Side-chain changes in a minibinder against a Nocardioides STAS domain-containing protein

The target is a STAS domain-containing protein from Nocardioides.

Target sequence: MQERPFTSTLDSGVLTVSGSIDEYAVMTLRNQIAAHSADYTGRVVIELSDVDYLPSVAIGVLAKAMSQARRAGGSVELVARRDTLAQRMLTVVALPYRESPDDEEPDPSGAPGAVA

Starting minibinder sequence: SLKLIFRVNMSKKTLKKMKKKGASPYQILLYYLFDPDLDPDDFDFSKYPDKYNSTLESDGEIVTITITA

In silico complex, binder last:
Amino acid sequence: MQERPFTSTLDSGVLTVSGSIDEYAVMTLRNQIAAHSADYTGRVVIELSDVDYLPSVAIGVLAKAMSQARRAGGSVELVARRDTLAQRMLTVVALPYRESPDDEEPDPSGAPGAVA
Amino acid sequence: SLKLIFRVNMSKKTLKKMKKKGASPYQILLYYLFDPDLDPDDFDFSKYPDKYNSTLESDGEIVTITITA
């Protein structure tokens, strides 16, 4: 099996990442998150659905970036579609994510008065 | 089931401290990922129940944590 090259592209505030994330790619990703979030003061969304695997250092970079953004007034938000390895890995490590890049907040399905 | 392998760089001193606090390999991974600079006593392990079978092997400072999901 061929390993796909790491790619990351920014479009409309969404940083779409794909392929294989090695140690060099992790450093690139960290720098891009900082740059595209205006040093963690703005909002950036990271689309991870098409990555081959999330190594521990990449997960750590994502977790730290989310924390840094909270402290600096911005936000770093993760997206991973259903039925992807990225989503399963994020779930296991309890790192929050959405299933789409929409700004839609999940409704609490157990809230009193939810429509029937 | 799915086995997810996580390799982290962690000193033997830190690893021993985490084990003394009763952290599972899964919880040690979460500590590394979320805030490795905190004293382990300040990390709220109760927010991350130990709900996955997990194992840990170490070779020097390379710690391999395997999660069965």
């Amino acid at each position: 099996m061929q390993e796909r090259p790491f790619t990351s592209t920014l479009d409309s505030g969404v940083l779409t990442v794909s392929g294989s994330i090695d140690e060099y790619a992790v450093m690139t990703l960290r720098n891009q998150i900082a740059a595209h979030s205006a040093d963690y003061t703005g909002r950036v969304v990271i689309e991870l659905s098409d990555v081959d695997y999330l190594p521990s250092v990449a997960i750590g970079v994502l977790a730290k970036a989310m924390s840094q953004a909270r402290r600096a007034g911005g936000s770093v938000e993760l997206v991973a579609r259903r039925d992807t390895l990225a989503q399963r890995m994020l779930t296991v490590v309890a790192l929050p994510y959405r299933e789409s890049p929409d700004d839609e907040e999940p409704d609490p399905s157990g809230a009193p008065g939810a429509v029937a | 089931s799915l086995k997810l392998i996580f390799r982290v760089n962690m000193s033997k001193k830190t690893l021993k401290k985490m084990k003394k606090k009763g952290a599972s390999p899964y919880q040690i991974l979460l500590y590394y990922l979320f805030d490795p600079d905190l004293d382990p006593d300040d990390f709220d392990f109760s927010k991350y129940p130990d709900k996955y079978n997990s194992t840990l092997e170490s070779d020097g400072e390379i710690v391999t944590i395997t999660i069965t999901a």

All structures here are computed, and each verdict on binding comes from a predicted score, not a measurement.

The first variant carries D59E, in the binder's second strand, where Asp59 has no steady contact with the target. It scores about level with the starting design, which remains the current lead. Glu59 finds no steady partner either, although binder Leu2 now touches target Leu85. Keeping the charge at a position outside the interface probably alters little.

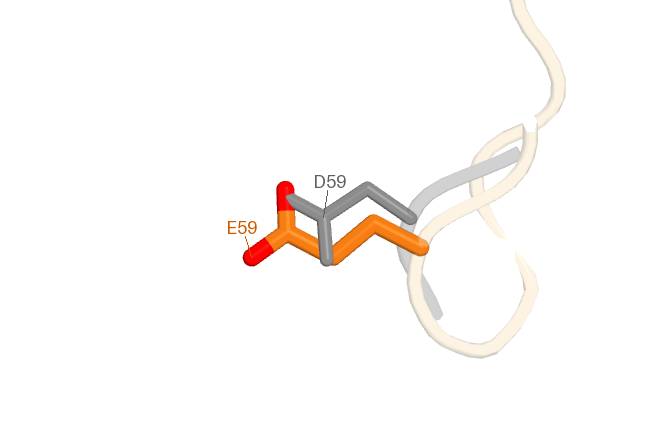
The D59E site, with the old side chain in gray and the new one in orange; target residues, blue in the close-ups, are too distant to appear here. Dashes in these pictures mark polar contacts in a single prediction; only those that persist from model to model count as bonds in the text.

In the third strand, I67W puts a large indole in place of an isoleucine that rests against target Val92. This variant scores far below the current lead. It cannot be placed on the target with confidence, so its contacts are unknown, but tryptophan may be too bulky for the space beside that valine.

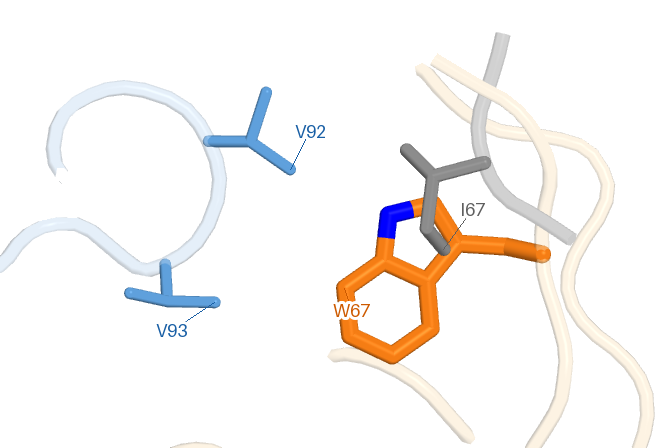
The I67W change, with target Val92 and Val93.

L30Y alters the binder's second helix, at a leucine that touches target Val93. The result scores below the current lead. Tyr30 lies against target Ala94 instead, and binder Leu2 loses its contact with target Arg88. The longer, flatter side chain seems to fit beside the valine less well than a compact aliphatic one.

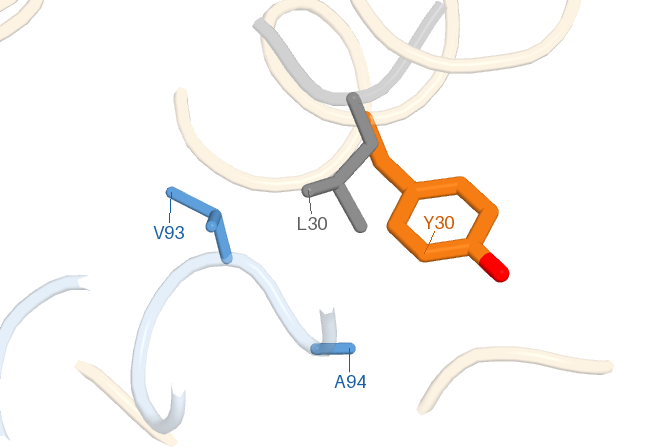
L30Y beside Val93 and Ala94 of the target.

One turn along the same helix, L33Q replaces a leucine that meets target Ser56, Ile59 and Val93. The variant scores below the current lead. Gln33 keeps target Ile59 and Val93, trades Ser56 for Leu95 and hydrogen-bonds to the Val93 backbone. Binder Leu2 gains target Leu85, while binder Phe34 parts from target Ala63 and Leu95. The new hydrogen bond probably does not repay the cost of taking an amide out of water and into a largely nonpolar patch.

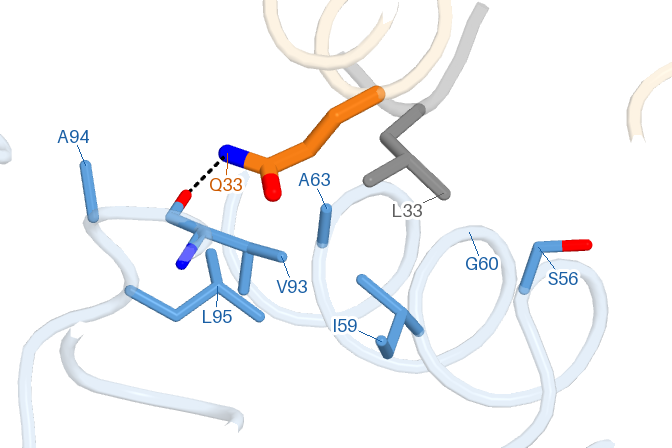
L33Q among target residues including Ser56, Ile59, Ala63, Val93 and Leu95.

I67F exchanges binder Ile67, the third-strand neighbor of target Val92, for phenylalanine. It scores below the current lead. The ring still touches Val92, and contacts appear between binder Leu4 and target Arg88 and between binder Phe6 and target Val92, so the contacts alone do not explain the decline. Together with the tryptophan result, it suggests that larger aromatic side chains are progressively harder to accommodate here.

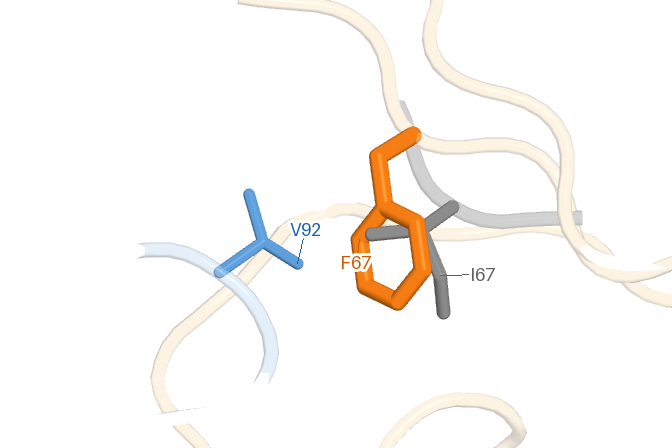
The I67F change next to target Val92.

Y52D places a short, acidic side chain in a binder loop, where Tyr52 leans on target Val92. The score falls far below that of the current lead, and no reliable bound arrangement emerges. Aspartate presumably cannot cover the valine as the ring does, and it would bring a charge close to a nonpolar surface.

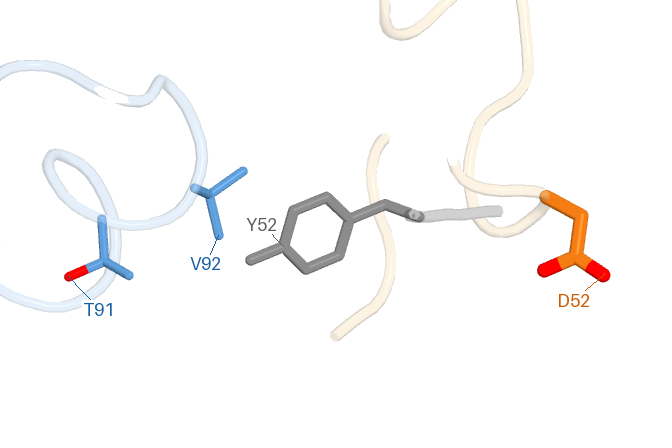
The Y52D variant laid onto the earlier design's pose, with target Thr91 and Val92.

In the first strand, L4F enlarges a leucine that contacts target Met89 and Val92. The variant scores roughly even with the current lead and is not kept. Phe4 retains both partners and also reaches target Leu85 and Arg88. There appears to be room for a phenyl ring, though touching more residues brings no clear gain in predicted binding.

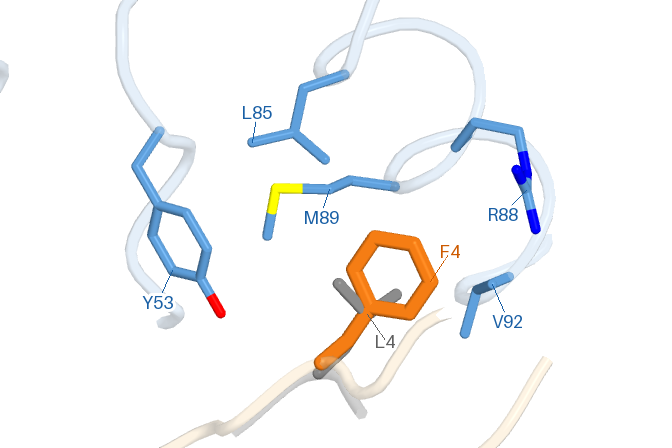
L4F with target Tyr53, Leu85, Arg88, Met89 and Val92.

Y26I replaces a second-helix tyrosine that both presses against target Val92 and hydrogen-bonds to its backbone. This design scores far below the current lead. Its placement on the target is too uncertain to interpret. Isoleucine is shorter and has no side-chain hydrogen-bond donor, so the loss of an anchoring bond is a plausible cause.

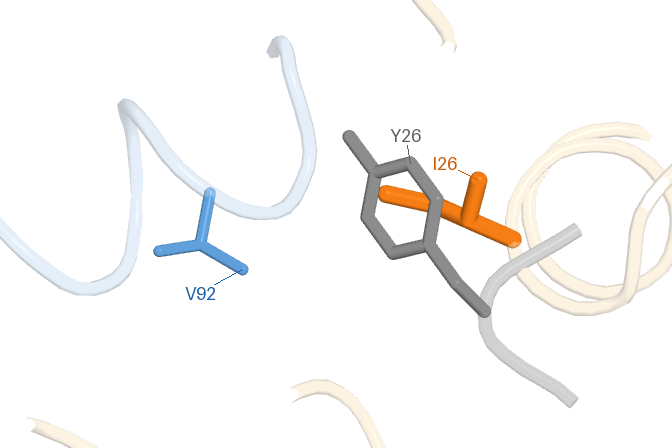
The Y26I change and target Val92.

F6R introduces a positive charge in the first strand, where binder Phe6 sits against target Ile59, Met89 and Val93. The variant scores below the current lead. The binder shifts, and Arg6 touches only target Ser56. Backbone hydrogen bonds from binder Ile5 to target Tyr53 and from binder Arg7 to target Ser56 disappear, as does the contact of binder Phe34 with target Ala63, although binder Leu2 picks up target Met89. A charged group is likely a poor substitute for a ring in this hydrophobic cluster.

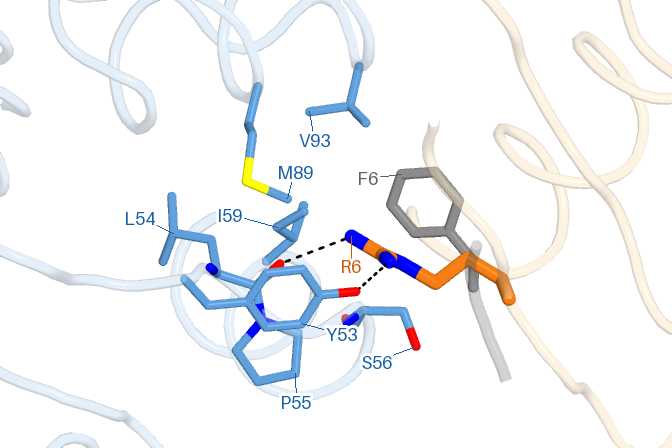
F6R with target residues including Tyr53, Ser56, Ile59, Met89 and Val93.

F34M gives the second helix a flexible methionine in place of a ring that contacts target Ala63 and Leu95. It scores far above the starting design and becomes the current lead. The binder settles into a different position, with the backbone of its Met34 hydrogen-bonded to target Arg70. Binder Ile5 switches its backbone hydrogen bond from target Tyr53 to Ser56, binder Leu30 gains target Ala94, and target Met89 now meets binder Leu2 instead of Leu4 and Phe6. The benefit may come from removing the rigid ring and allowing this repositioning, more than from any contact of the methionine side chain.

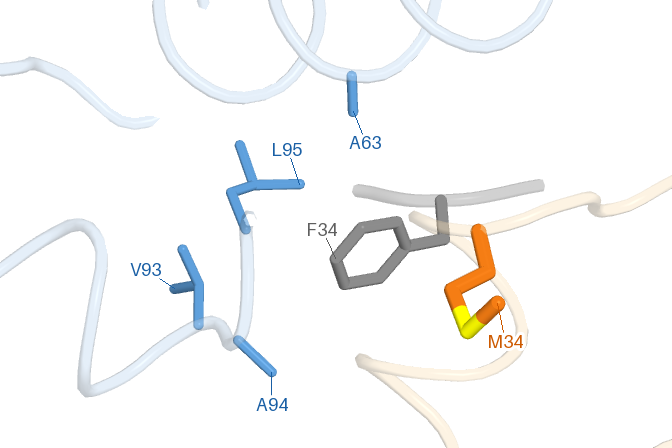
F34M alongside target Ala63, Val93, Ala94 and Leu95.

With Met34 now in the binder, Y26W replaces the tyrosine that hydrogen-bonds to the backbone of target Val92. The variant scores below the current lead. Trp26 preserves that bond and binder Leu4 regains target Met89, but the bond between binder Met34 and target Arg70 is lost. Read with Y26I, this suggests that a donor matters at this position, and that tyrosine presents it in a more suitable shape.

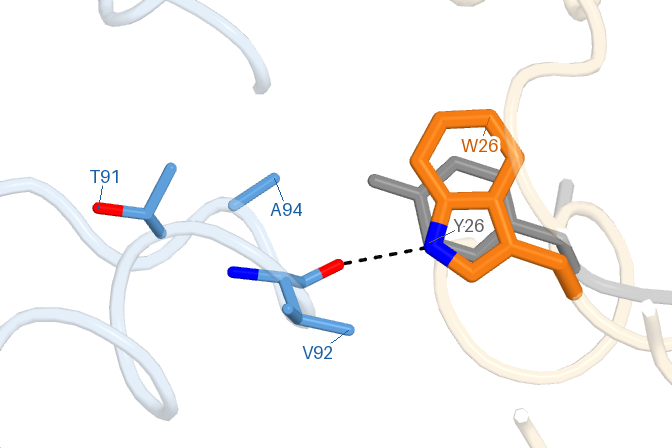
Y26W near Thr91, Val92 and Ala94 of the target.

F6Q substitutes a neutral amide for binder Phe6, which in the current lead touches target Ser56, Ile59 and Val93. The design scores far below that lead. Gln6 keeps only the serine contact, binder Leu33 leaves target Ala63, and the hydrogen bond to target Arg70 is gone. Since both arginine and glutamine give up the nonpolar contacts, the position appears to need a hydrophobic side chain, not merely an uncharged one.

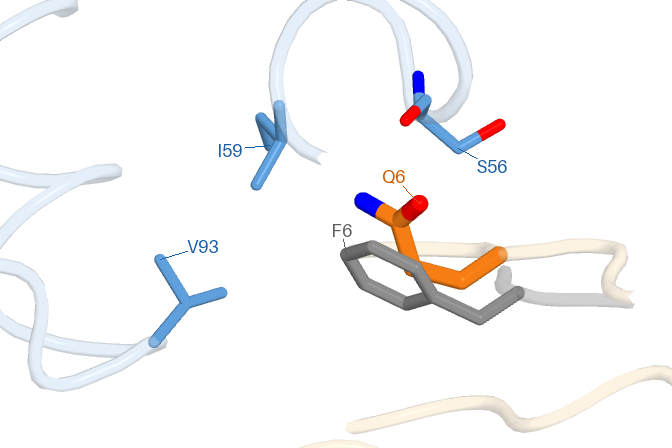
The F6Q change, with target Ser56, Ile59 and Val93.

L4W puts tryptophan at binder Leu4, whose only target partner is now Val92. Its score lands far below the current lead's. Trp4 spreads across target Tyr53, Leu85, Met89 and Val92, while binder Leu2 loses target Met89 and binder Met34 loses its bond to target Arg70. The indole may win its local contacts at the expense of the overall fit. Phenylalanine is tolerated here in the starting design, so both ring size and the altered pose could account for the difference.

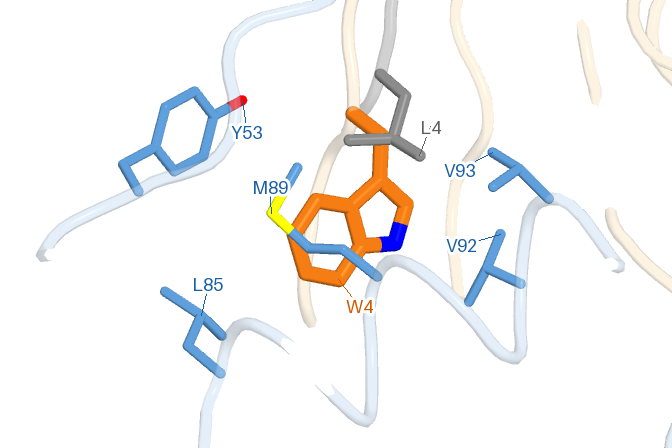
L4W amid target Tyr53, Leu85, Met89, Val92 and Val93.

M34L changes the binder methionine whose backbone bonds to target Arg70. This variant scores above the current lead and takes its place. Leu34 maintains the hydrogen bond and adds a contact with target Ala94. The branched, less flexible leucine probably fits against that small residue while still permitting the arrangement first seen with methionine.

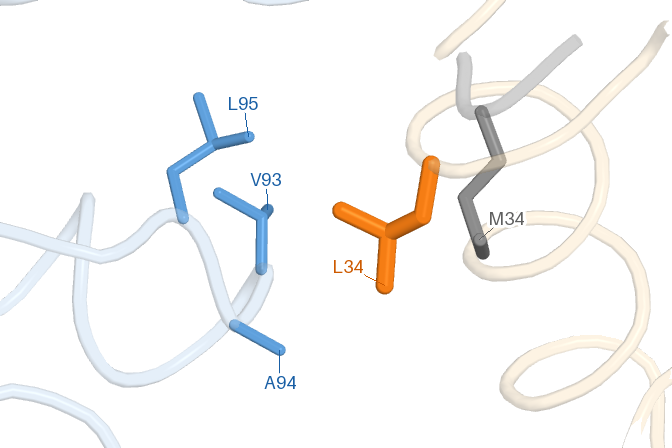
M34L beside target Val93, Ala94 and Leu95.

Next to the newly adopted Leu34, L33V shortens a binder leucine that contacts target Ala63 and Val93. The result scores below the current lead. Val33 touches target Ile59 and Val93, and the binder moves. Its Ile5 backbone bonds to target Tyr53 again instead of Ser56, its Phe6 leaves that serine, and its Leu4 and Phe6 take target Met89 back from Leu2. These contacts resemble those of the starting design, suggesting that leucine's reach helps hold the newer pose.

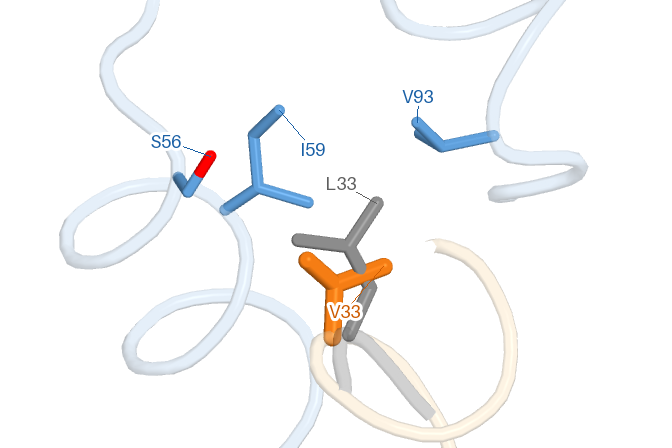
L33V, with the old binder laid onto the new pose and target Ser56, Ile59 and Val93 drawn.

L4R brings arginine to the first strand, where binder Leu4 rests on target Val92. The variant scores far below the current lead, and the prediction yields no trustworthy placement. A likely difficulty is the cost of holding a charge near the target's nonpolar Met89 and Val92, perhaps compounded by repulsion from its Arg88.

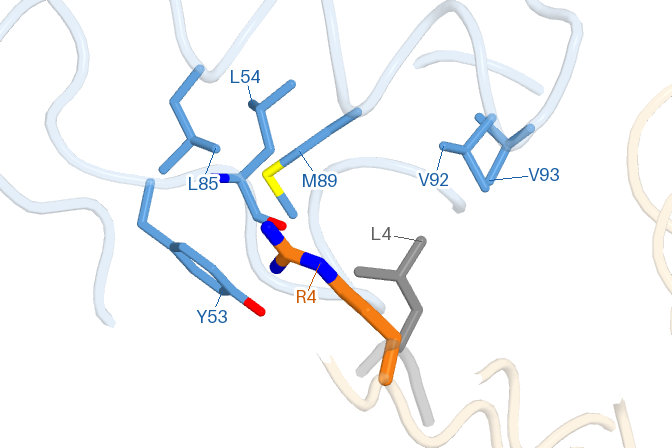
The L4R variant laid onto the earlier design's pose, with target residues including Tyr53, Leu85, Met89 and Val92.

L30I swaps binder Leu30, in contact with target Val93 and Ala94, for its isomer. It scores above the current lead and is kept. Ile30 has the same partners, and binder Leu34 no longer touches target Ala94, so the contacts offer no clear reason for the gain. Branching closer to the backbone may simply match this surface better.

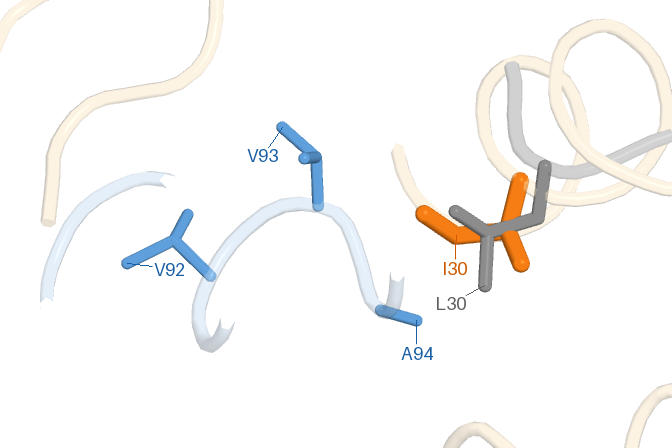
L30I with Val92, Val93 and Ala94 of the target.

The best design overall therefore carries L30I and F34L, the latter reached by way of methionine. It scores far above the starting design, and its interface is predicted with confidence.

Final minibinder sequence: SLKLIFRVNMSKKTLKKMKKKGASPYQILIYYLLDPDLDPDDFDFSKYPDKYNSTLESDGEIVTITITA

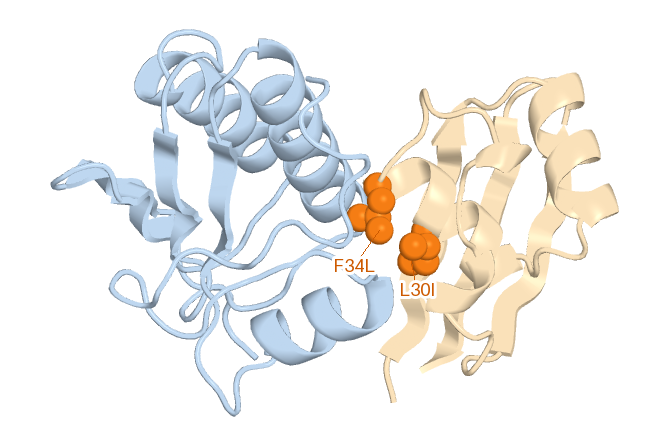
The whole final complex, with the target in pale blue, the binder in pale orange and the side chains that differ from the start as orange spheres.

The predictions favor a binder that covers the target's nonpolar surface around Val92, Val93, Ala94, Ile59 and Ala63 with closely fitting hydrophobic side chains. Binder position 6 does best with phenylalanine, which meets target Ser56, Ile59 and Val93. The second helix does best with branched aliphatic residues: isoleucine at 30, leucine at 33 and leucine at 34, where the backbone bonds to target Arg70. Around target Val92, the favored binder residues are Tyr26, which hydrogen-bonds to the valine's backbone, and Tyr52, which lies against it. Isoleucine is preferred at binder position 67 and leucine suffices at 4, although neither is among the final design's steady contacts.

The remaining modeled interface includes the backbone bond from binder Ile5 to target Ser56 and a salt bridge from binder Asp37 to target Arg71. Binder Leu2 lies against target Leu85, Arg88 and Met89, and binder Tyr48 and Ala69 touch target Ala94 and Val92, respectively. No variant changes these binder residues, so their preferences are untested.

The predictions disfavor charged or amide side chains where they are tried at binder positions 4, 6, 33 and 52, and shorter side chains at 26 and 33. They also disfavor aromatic rings at 30, 34 and 67, and tryptophan at 4 and 26. Against this target, stronger predicted binding appears to depend on side chains sized to suit the pose of the whole binder, and extra local contacts do not by themselves provide it.